Side-chain replacements in a nanobody against a MazG-like domain

The target is an NTP pyrophosphohydrolase MazG-like domain-containing protein.

Target sequence, possibly one domain of the protein: MKDLTTQIKKWAVDRNLHTADPNKQMLKLIEEVGELAQGMAKNNSKQIIDSIGDVYVVLVILSEQLGLNIEECVELAYQEIKDRKGKMINGVFVKEDDLK

Starting nanobody, numbered sequentially along the chain: QVQLVESGGGLVRTGGSLRLSCAASGSSSSLYSFKWYRQAPGLQREWIATIARFNIIVYASSVEGRFTGSRENEETVYLYLNNLEPEDTAVYYCEVYVHAILETYWGQGTQVTVSS

Structure prediction before any mutation:
Amino acid sequence: MKDLTTQIKKWAVDRNLHTADPNKQMLKLIEEVGELAQGMAKNNSKQIIDSIGDVYVVLVILSEQLGLNIEECVELAYQEIKDRKGKMINGVFVKEDDLK
Amino acid sequence: QVQLVESGGGLVRTGGSLRLSCAASGSSSSLYSFKWYRQAPGLQREWIATIARFNIIVYASSVEGRFTGSRENEETVYLYLNNLEPEDTAVYYCEVYVHAILETYWGQGTQVTVSS
Repeated sequence: MKDLTTQIKKWAVDRNLHTADPNKQMLKLIEEVGELAQGMAKNNSKQIIDSIGDVYVVLVILSEQLGLNIEECVELAYQEIKDRKGKMINGVFVKEDDLK
Repeated sequence: QVQLVESGGGLVRTGGSLRLSCAASGSSSSLYSFKWYRQAPGLQREWIATIARFNIIVYASSVEGRFTGSRENEETVYLYLNNLEPEDTAVYYCEVYVHAILETYWGQGTQVTVSS
């Protein structure tokens, strides 16, 4: 995964996408999320797999445009959840603070 | 090549303030991301702030509320050190990440010394 993330960054740099307008990239993110939702609603396995990959590519590029590194963003998110307590209720993880 | 110039360290009394600066230079089309670190004698280098674009700034909990980062432009950032204590004594380093080449550069560091 890290090697592919670096390749996506290089691909974006080669095309000067890393300096482009992050607001337009955010619109692209919404588009790809919409395509994922459509794939799920229609049980389109190819569209689901492709859209999940495309959402990641969009997030890598957006992070670069904002002057961030996606790996650091993901690390912060994981540190927040790694020790979170809770239990599964109806197939959904419910954190302990939400059980009361 | 990217050149990185940092400054602003010095000797201050407890409760004093300093402003550190870090300026990167190179291609005018380069996109830079900045971080501040510090290293006290005998300790490991500690991340203290990340200064991205568009006023996106994140602080380590050890300095939040006392230190303030800012970005003057795409090439220059500041770190305001307020209410300094002797434990803030360290060499402060600027790190710049150059998004166009995916490379990281470090400054030589600037000494901050806080006396009682």

All structures and binding outcomes here come from computation, not measurement.

1. The starting nanobody is the first template, the running best on which each variant is built. Its CDR3 residue Y97 only grazes target K9, E64 and N69. Where does the Y97S variant land relative to the template? Prediction: On par, so the template is kept. S97 makes no lasting target contact, and binder H99 stops packing against target E64. The tyrosine ring seems to contribute little in this setting.

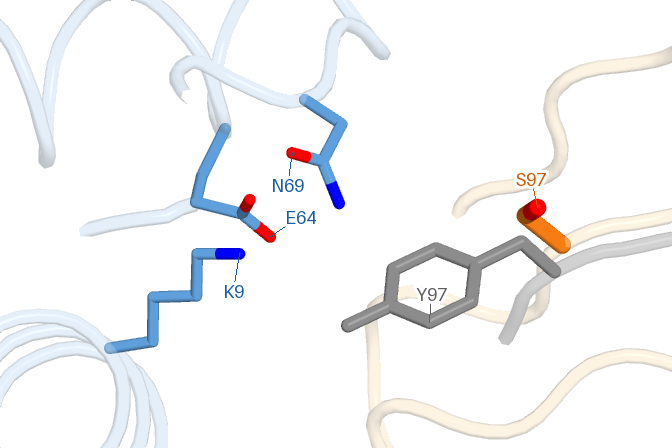
Y97S beside target K9, E64 and N69, with the old side chain gray, the new one orange and target residues blue. Here and below, any dashes link polar atoms that lie close in one sampled model; the text counts only contacts that most of the models share.

2. Binder H99, in CDR3, hydrogen-bonds to target E64 and rests against E64 and G67. Does H99K strengthen, weaken or preserve binding? Prediction: Weakens it greatly, by this estimate, and H99 stays. The variant cannot be placed reliably on the target. A lysine near a glutamate looks attractive, but a flexible charged chain may be a poor substitute for a ring that both packs and makes a directional hydrogen bond.

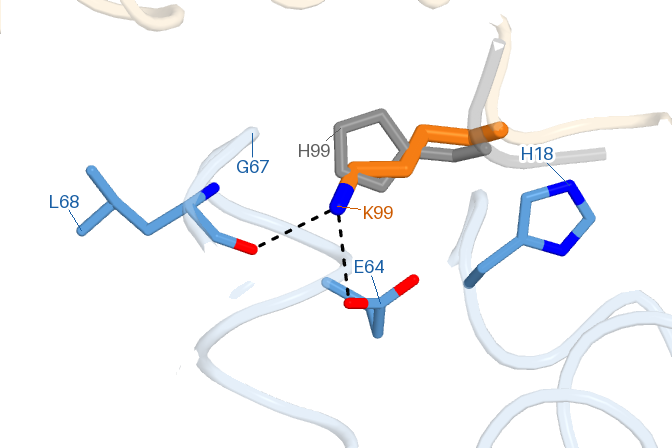
H99K with target H18, E64, G67 and L68.

3. In CDR1, binder L31 lies against target T19. Is the L31K variant a weaker or stronger partner for the target? Prediction: Weaker, it appears, so the replacement is dropped. No dependable binding arrangement emerges. One possible reason is that lysine brings a charge, costly to remove from water, to a spot that accommodates a nonpolar side chain.

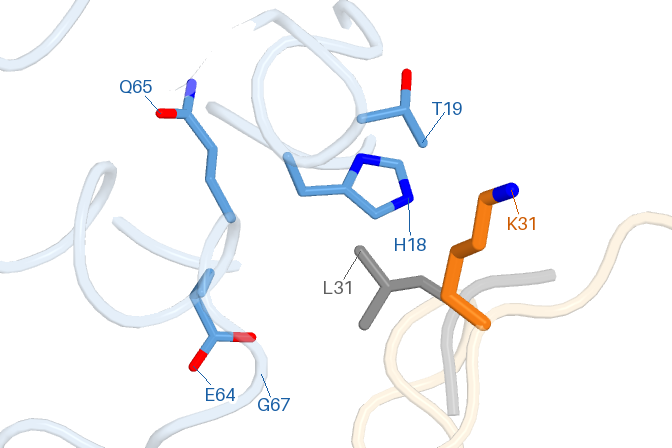
L31K with target H18, T19, E64, Q65 and G67.

4. Binder R53, in CDR2, hydrogen-bonds to the backbone of target Q65 and L66 and leans on L66 and G67. In CDR3, H99 engages target E64 and G67, A100 brushes target V13 and H18, and L102 meets target K9 and K10. Is R53N/H99Y/A100W/L102M worth synthesizing if the goal is tighter binding? Prediction: No, it probably binds far worse, and the template stands. The modelled complex is too uncertain to reveal new contacts. With both loops altered together, the loss cannot be assigned to any single replacement.

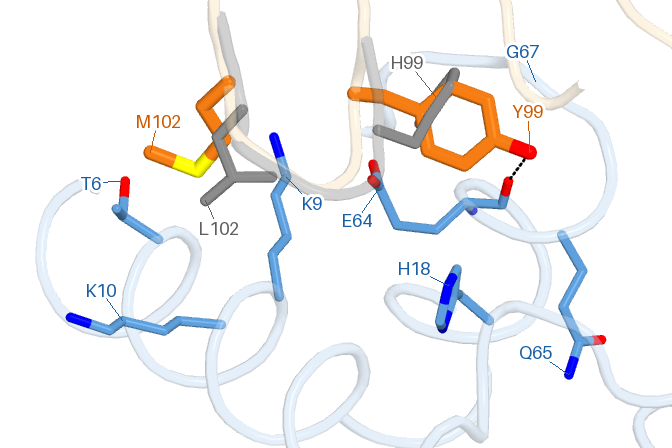
H99Y and L102M with target T6, K9, K10, H18, E64, Q65 and G67.

5. Binder A100 makes only glancing contact with target V13 and H18. Where does the A100V variant land relative to the template? Prediction: Below it, so alanine remains. The variant has no well-defined fit. Although a larger nonpolar group might seem suited to target V13, the branched valine may crowd this spot or change the preferred shape of CDR3.

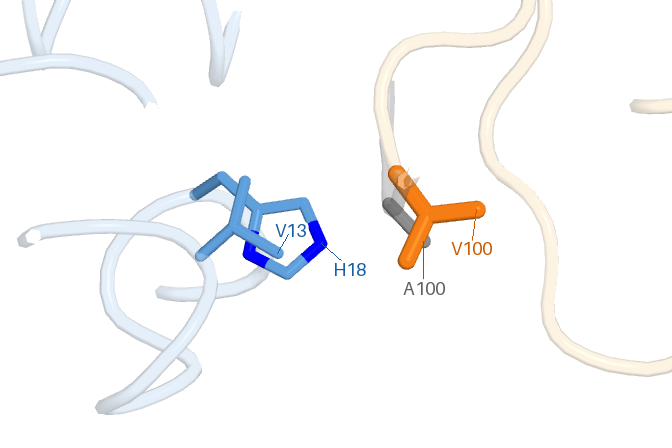
A100V next to target V13 and H18.

6. Binder S33, in CDR1, hydrogen-bonds to the backbone of target G67. Is S33R expected to strengthen, weaken or preserve binding? Prediction: Preserves it, by this estimate, and the template keeps S33. R33 gives up the hydrogen bond, lies against target G67 and forms a salt bridge with target E72. The new charge pair plausibly just offsets the lost bond and the cost of ordering a long side chain.

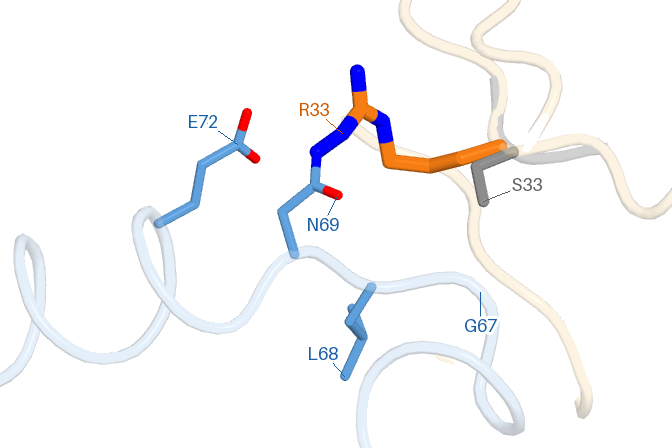
S33R with target G67, L68, N69 and E72.

7. The ring of binder F54, in CDR2, sits against target P22 and L66. Is the F54Y variant a weaker or stronger partner? Prediction: Apparently neither, so F54 is retained. Y54 touches the same residues, and binder I56 gains contact with target L68. This nonpolar patch seems to accept either aromatic ring, with no evident benefit from the hydroxyl.

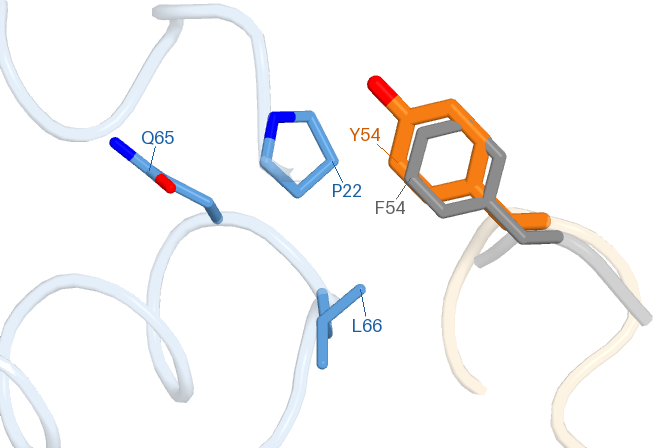
F54Y near target P22, Q65 and L66.

8. Binder R53 covers target L66 and G67, hydrogen-bonds to the backbone of target Q65, and pairs its own backbone with that of L66. Is R53G worth making for tighter binding? Prediction: No, it probably binds much worse, and it is set aside. No trustworthy placement is found. Glycine could still make a backbone hydrogen bond in principle, so the likely costs are the missing side chain and a looser CDR2.

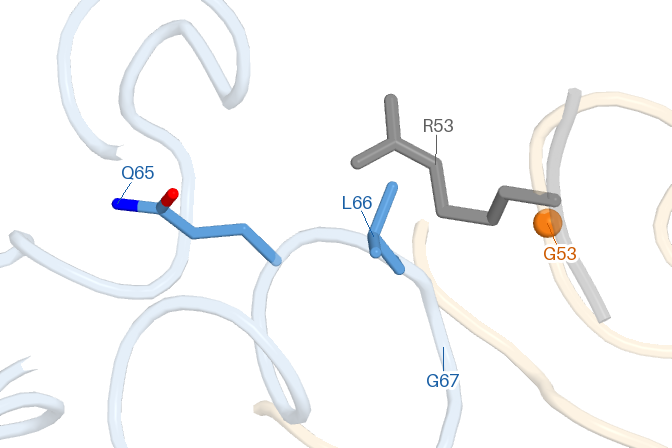
R53G beside target Q65, L66 and G67.

9. Binder L102 rests on K9 and K10 in a target helix. Where does the L102V variant land against the template? Prediction: Below it, and leucine stays. The new contacts cannot be read with confidence. Lysines offer nonpolar surface along their carbon chains, and valine may be too short to reach it well.

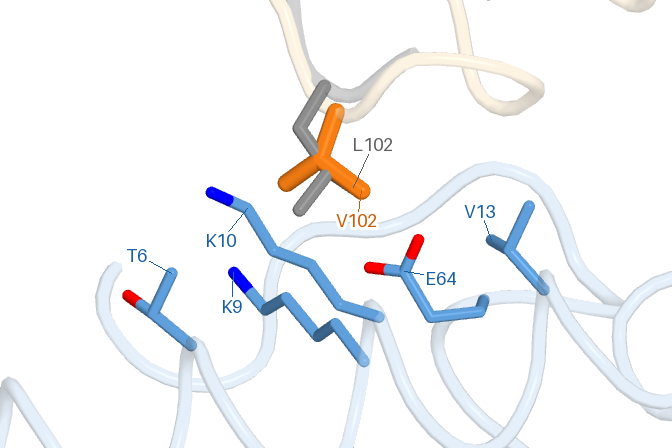
L102V with target T6, K9, K10, V13 and E64.

10. Binder Y97 lightly touches target K9, E64 and N69. What is the best estimate of whether Y97D strengthens, weakens or preserves binding? Prediction: Preserves it, leaving the template unchanged. D97 holds no steady contact, even with the positive target K9, and binder H99 loses its packing against target E64. As with serine, the result suggests that this template depends little on position 97.

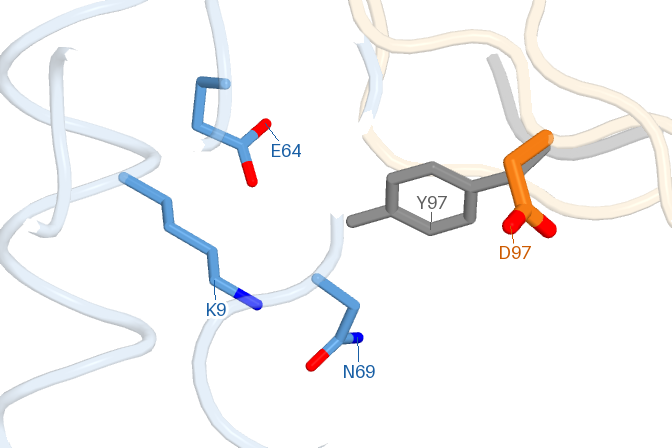
Y97D near target K9, E64 and N69.

11. Binder H99 sits against target E64 and G67, with a hydrogen bond to E64. Is the H99W variant a weaker or stronger partner? Prediction: Stronger, it appears, and it becomes the template. W99 hydrogen-bonds to the backbone of target K9 and nestles against A12, V13, L17, H18, E64 and Q65. Binder Y97 now hydrogen-bonds to target E64, and binder I56 reaches target L68. The gain probably comes from the broad indole ring covering a partly nonpolar surface while its NH finds a backbone partner.

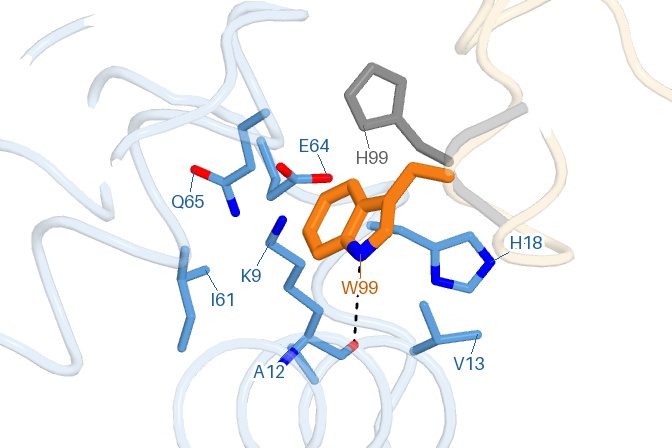
H99W among target K9, A12, V13, H18, I61, E64 and Q65.

12. In the template carrying W99, binder R53 still lies on target L66 and G67 and bonds to the backbone of Q65 and L66. Is R53F worth synthesizing for tighter binding? Prediction: Yes, likely worth it, and F53 joins W99 in the template. F53 spreads over target Q65, L66 and G67 and keeps the backbone pairing with L66. The hydrogen bond to Q65 disappears, as does a contact between binder L31 and target H18. Taken with the glycine result, this suggests that covering the surface matters more here than positive charge.

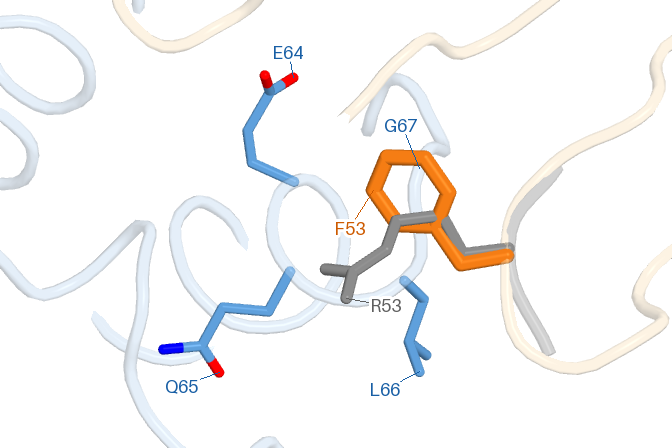
R53F with target E64, Q65, L66 and G67.

13. Binder W99 bonds to the backbone of target K9 and contacts A12, V13, L17, H18, E64 and Q65. Where does the W99Y variant land relative to the template? Prediction: Far below it, so it is not carried forward. Y99 lies against target E64 and G67 and hydrogen-bonds to the backbone of G67 and L68. Binder Y97 loses its bond and packing with target E64, while binder L31 picks up target T19 and binder L102 picks up target V13. These additions apparently cannot repay the lost contacts, and an aromatic ring alone seems insufficient at 99.

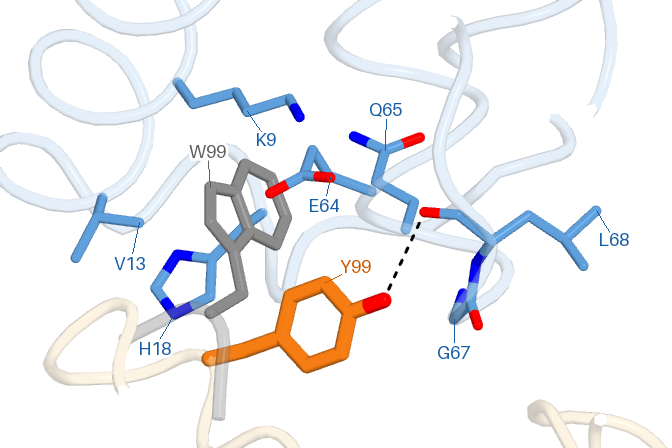
W99Y with target K9, V13, H18, E64, Q65, G67 and L68.

14. Binder N55, in CDR2, has no persistent target contact. In CDR3, W99 spans the target surface around V13, H18 and E64, A100 skims target V13 and H18, and L102 lies on target K9 and K10. Does N55G/W99H/A100S/L102I strengthen, weaken or preserve binding? Prediction: Strengthens, by this estimate, and the whole set enters the template. G55 still has no steady partner, and S100 skims the same residues as alanine. H99 hydrogen-bonds to target E64 and packs against E64, G67 and L68, while I102 adds target V13 to K9 and K10. Elsewhere, binder K35 gains packing with target E72 and binder Y97 with target N69, though binder E95 nears the like-charged E72 and binder I56 leaves target L68. Better loop geometry or the wider contact at 102 might explain the gain, but no replacement is isolated, so this does not show that histidine beats tryptophan.

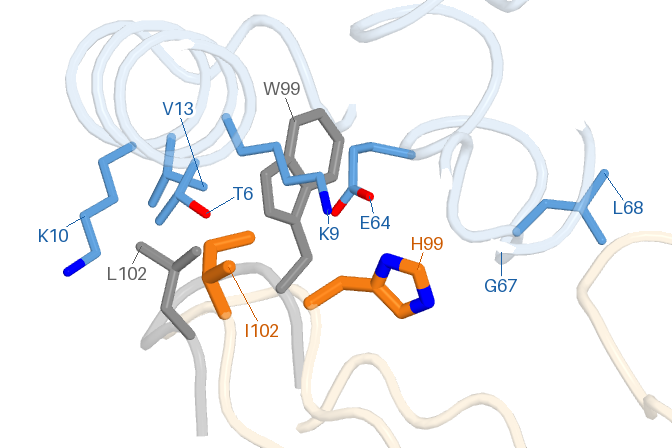
W99H and L102I with target T6, K9, K10, V13, E64, G67 and L68.

15. Binder I56, in CDR2, touches target L66. Is the I56F variant a weaker or stronger partner than the new template? Prediction: Much weaker, it appears, and I56 stays. No convincing bound arrangement is obtained. Both side chains are hydrophobic, so shape is the likely issue: a wide, rigid ring may not fit where binder F53 and F54 already gather around target L66.

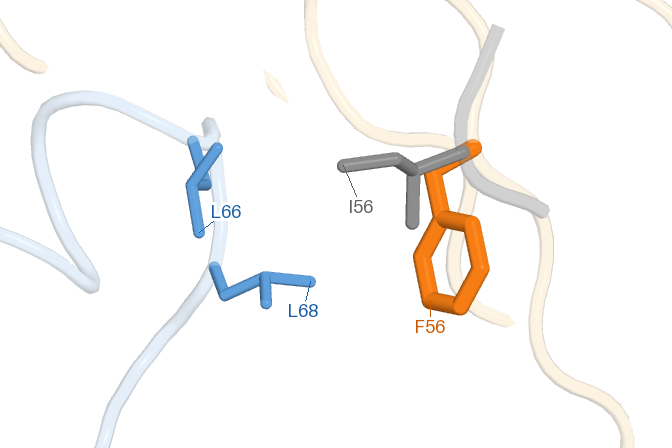
I56F beside target L66 and L68.

16. Binder F53 covers target Q65, L66 and G67, and binder F54 meets target P22 and L66. In CDR3, E95 sits near target E72, and S100 grazes target V13 and H18. Is F53L/F54D/E95I/S100A worth making for tighter binding? Prediction: No, it probably binds far worse, and the template holds. Its position on the target is unresolved. Putting a charged aspartate on a nonpolar patch is a plausible cause, but its effect cannot be separated from the other replacements.

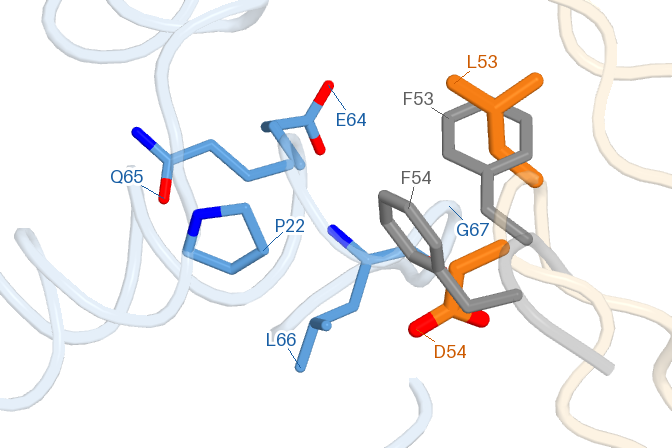
F53L and F54D, laid onto the template's pose, with target P22, E64, Q65, L66 and G67.

17. Binder K35, in CDR1, packs against target E72 and forms a salt bridge with it. In CDR3, H99 engages target E64, G67 and L68, S100 brushes target V13 and H18, and I102 rests on target K9, K10 and V13. Where does K35R/H99V/S100D/I102T land relative to the template? Prediction: Far below it, so none of these replacements is kept. There is no reliable structure to explain the drop. Valine cannot reproduce histidine's side-chain hydrogen bond, and threonine is less hydrophobic than isoleucine, but any of the changes could contribute.

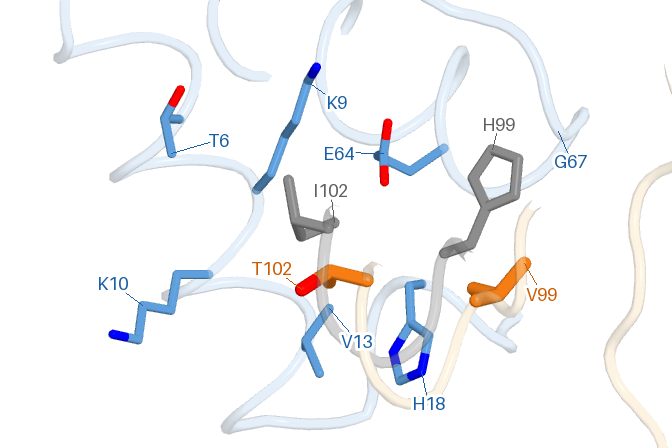
H99V and I102T with target T6, K9, K10, V13, H18, E64 and G67.

18. Binder E95 places its negative charge close to that of target E72. Does E95Y strengthen, weaken or preserve binding? Prediction: Preserves it, by this estimate, and E95 remains. Y95 removes the like-charge pairing but makes only faint contact with target E72. The repulsion may be mild to begin with, perhaps because the positive binder K35 is nearby.

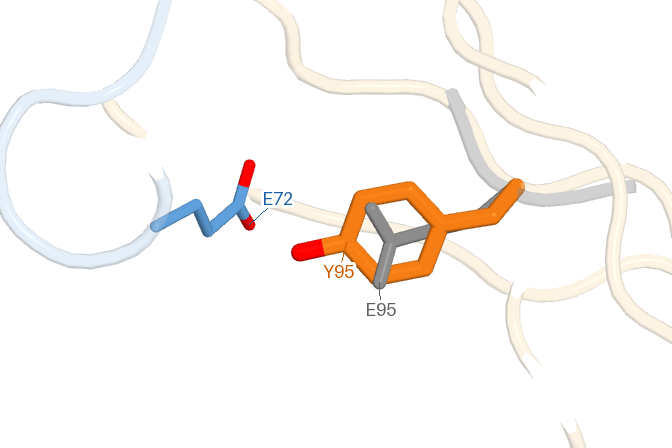
E95Y next to target E72.

The best design overall is variant 14, which differs from the start by R53F/N55G/A100S/L102I, position 99 having returned to histidine. It is predicted to bind far better than the starting nanobody, and its interface is modelled with moderate confidence.

Final sequence: QVQLVESGGGLVRTGGSLRLSCAASGSSSSLYSFKWYRQAPGLQREWIATIAFFGIIVYASSVEGRFTGSRENEETVYLYLNNLEPEDTAVYYCEVYVHSIIETYWGQGTQVTVSS

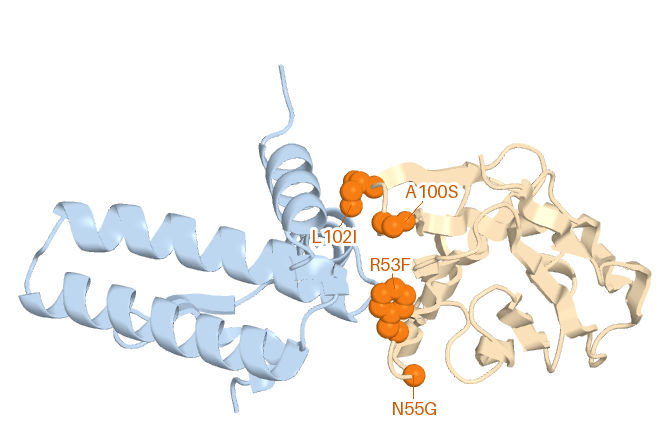
The whole final complex, with the target pale blue, the binder pale orange and side chains that differ from the start as orange spheres.

The predictions favor a binder whose CDR2 covers target Q65 through L68 and the neighboring P22 with nonpolar side chains. On the binder, that means phenylalanine at 53, with its backbone bonded to target L66, phenylalanine or tyrosine at 54, and isoleucine rather than phenylalanine at 56. Binder A52 and S33 also lie against target G67, binder K35 pairs with target E72, and framework W47 rests on target L76, although no variant shows these contacts to be essential.

In CDR3, the predictions favor histidine or tryptophan at 99, each able to pack near target E64 and offer a ring NH for hydrogen bonding. They also favor a small residue at 100, and leucine or isoleucine at 102 against the target helix bearing K9, K10 and V13. Binder positions 33, 95 and 97 tolerate the single replacements tried without gain, though 97 is varied only before it bonds to target E64. The choices to avoid, by these predictions, are lysine or tyrosine at 99, glycine at 53 and phenylalanine at 56, followed by the less damaging lysine at 31 and valine at 100 or 102.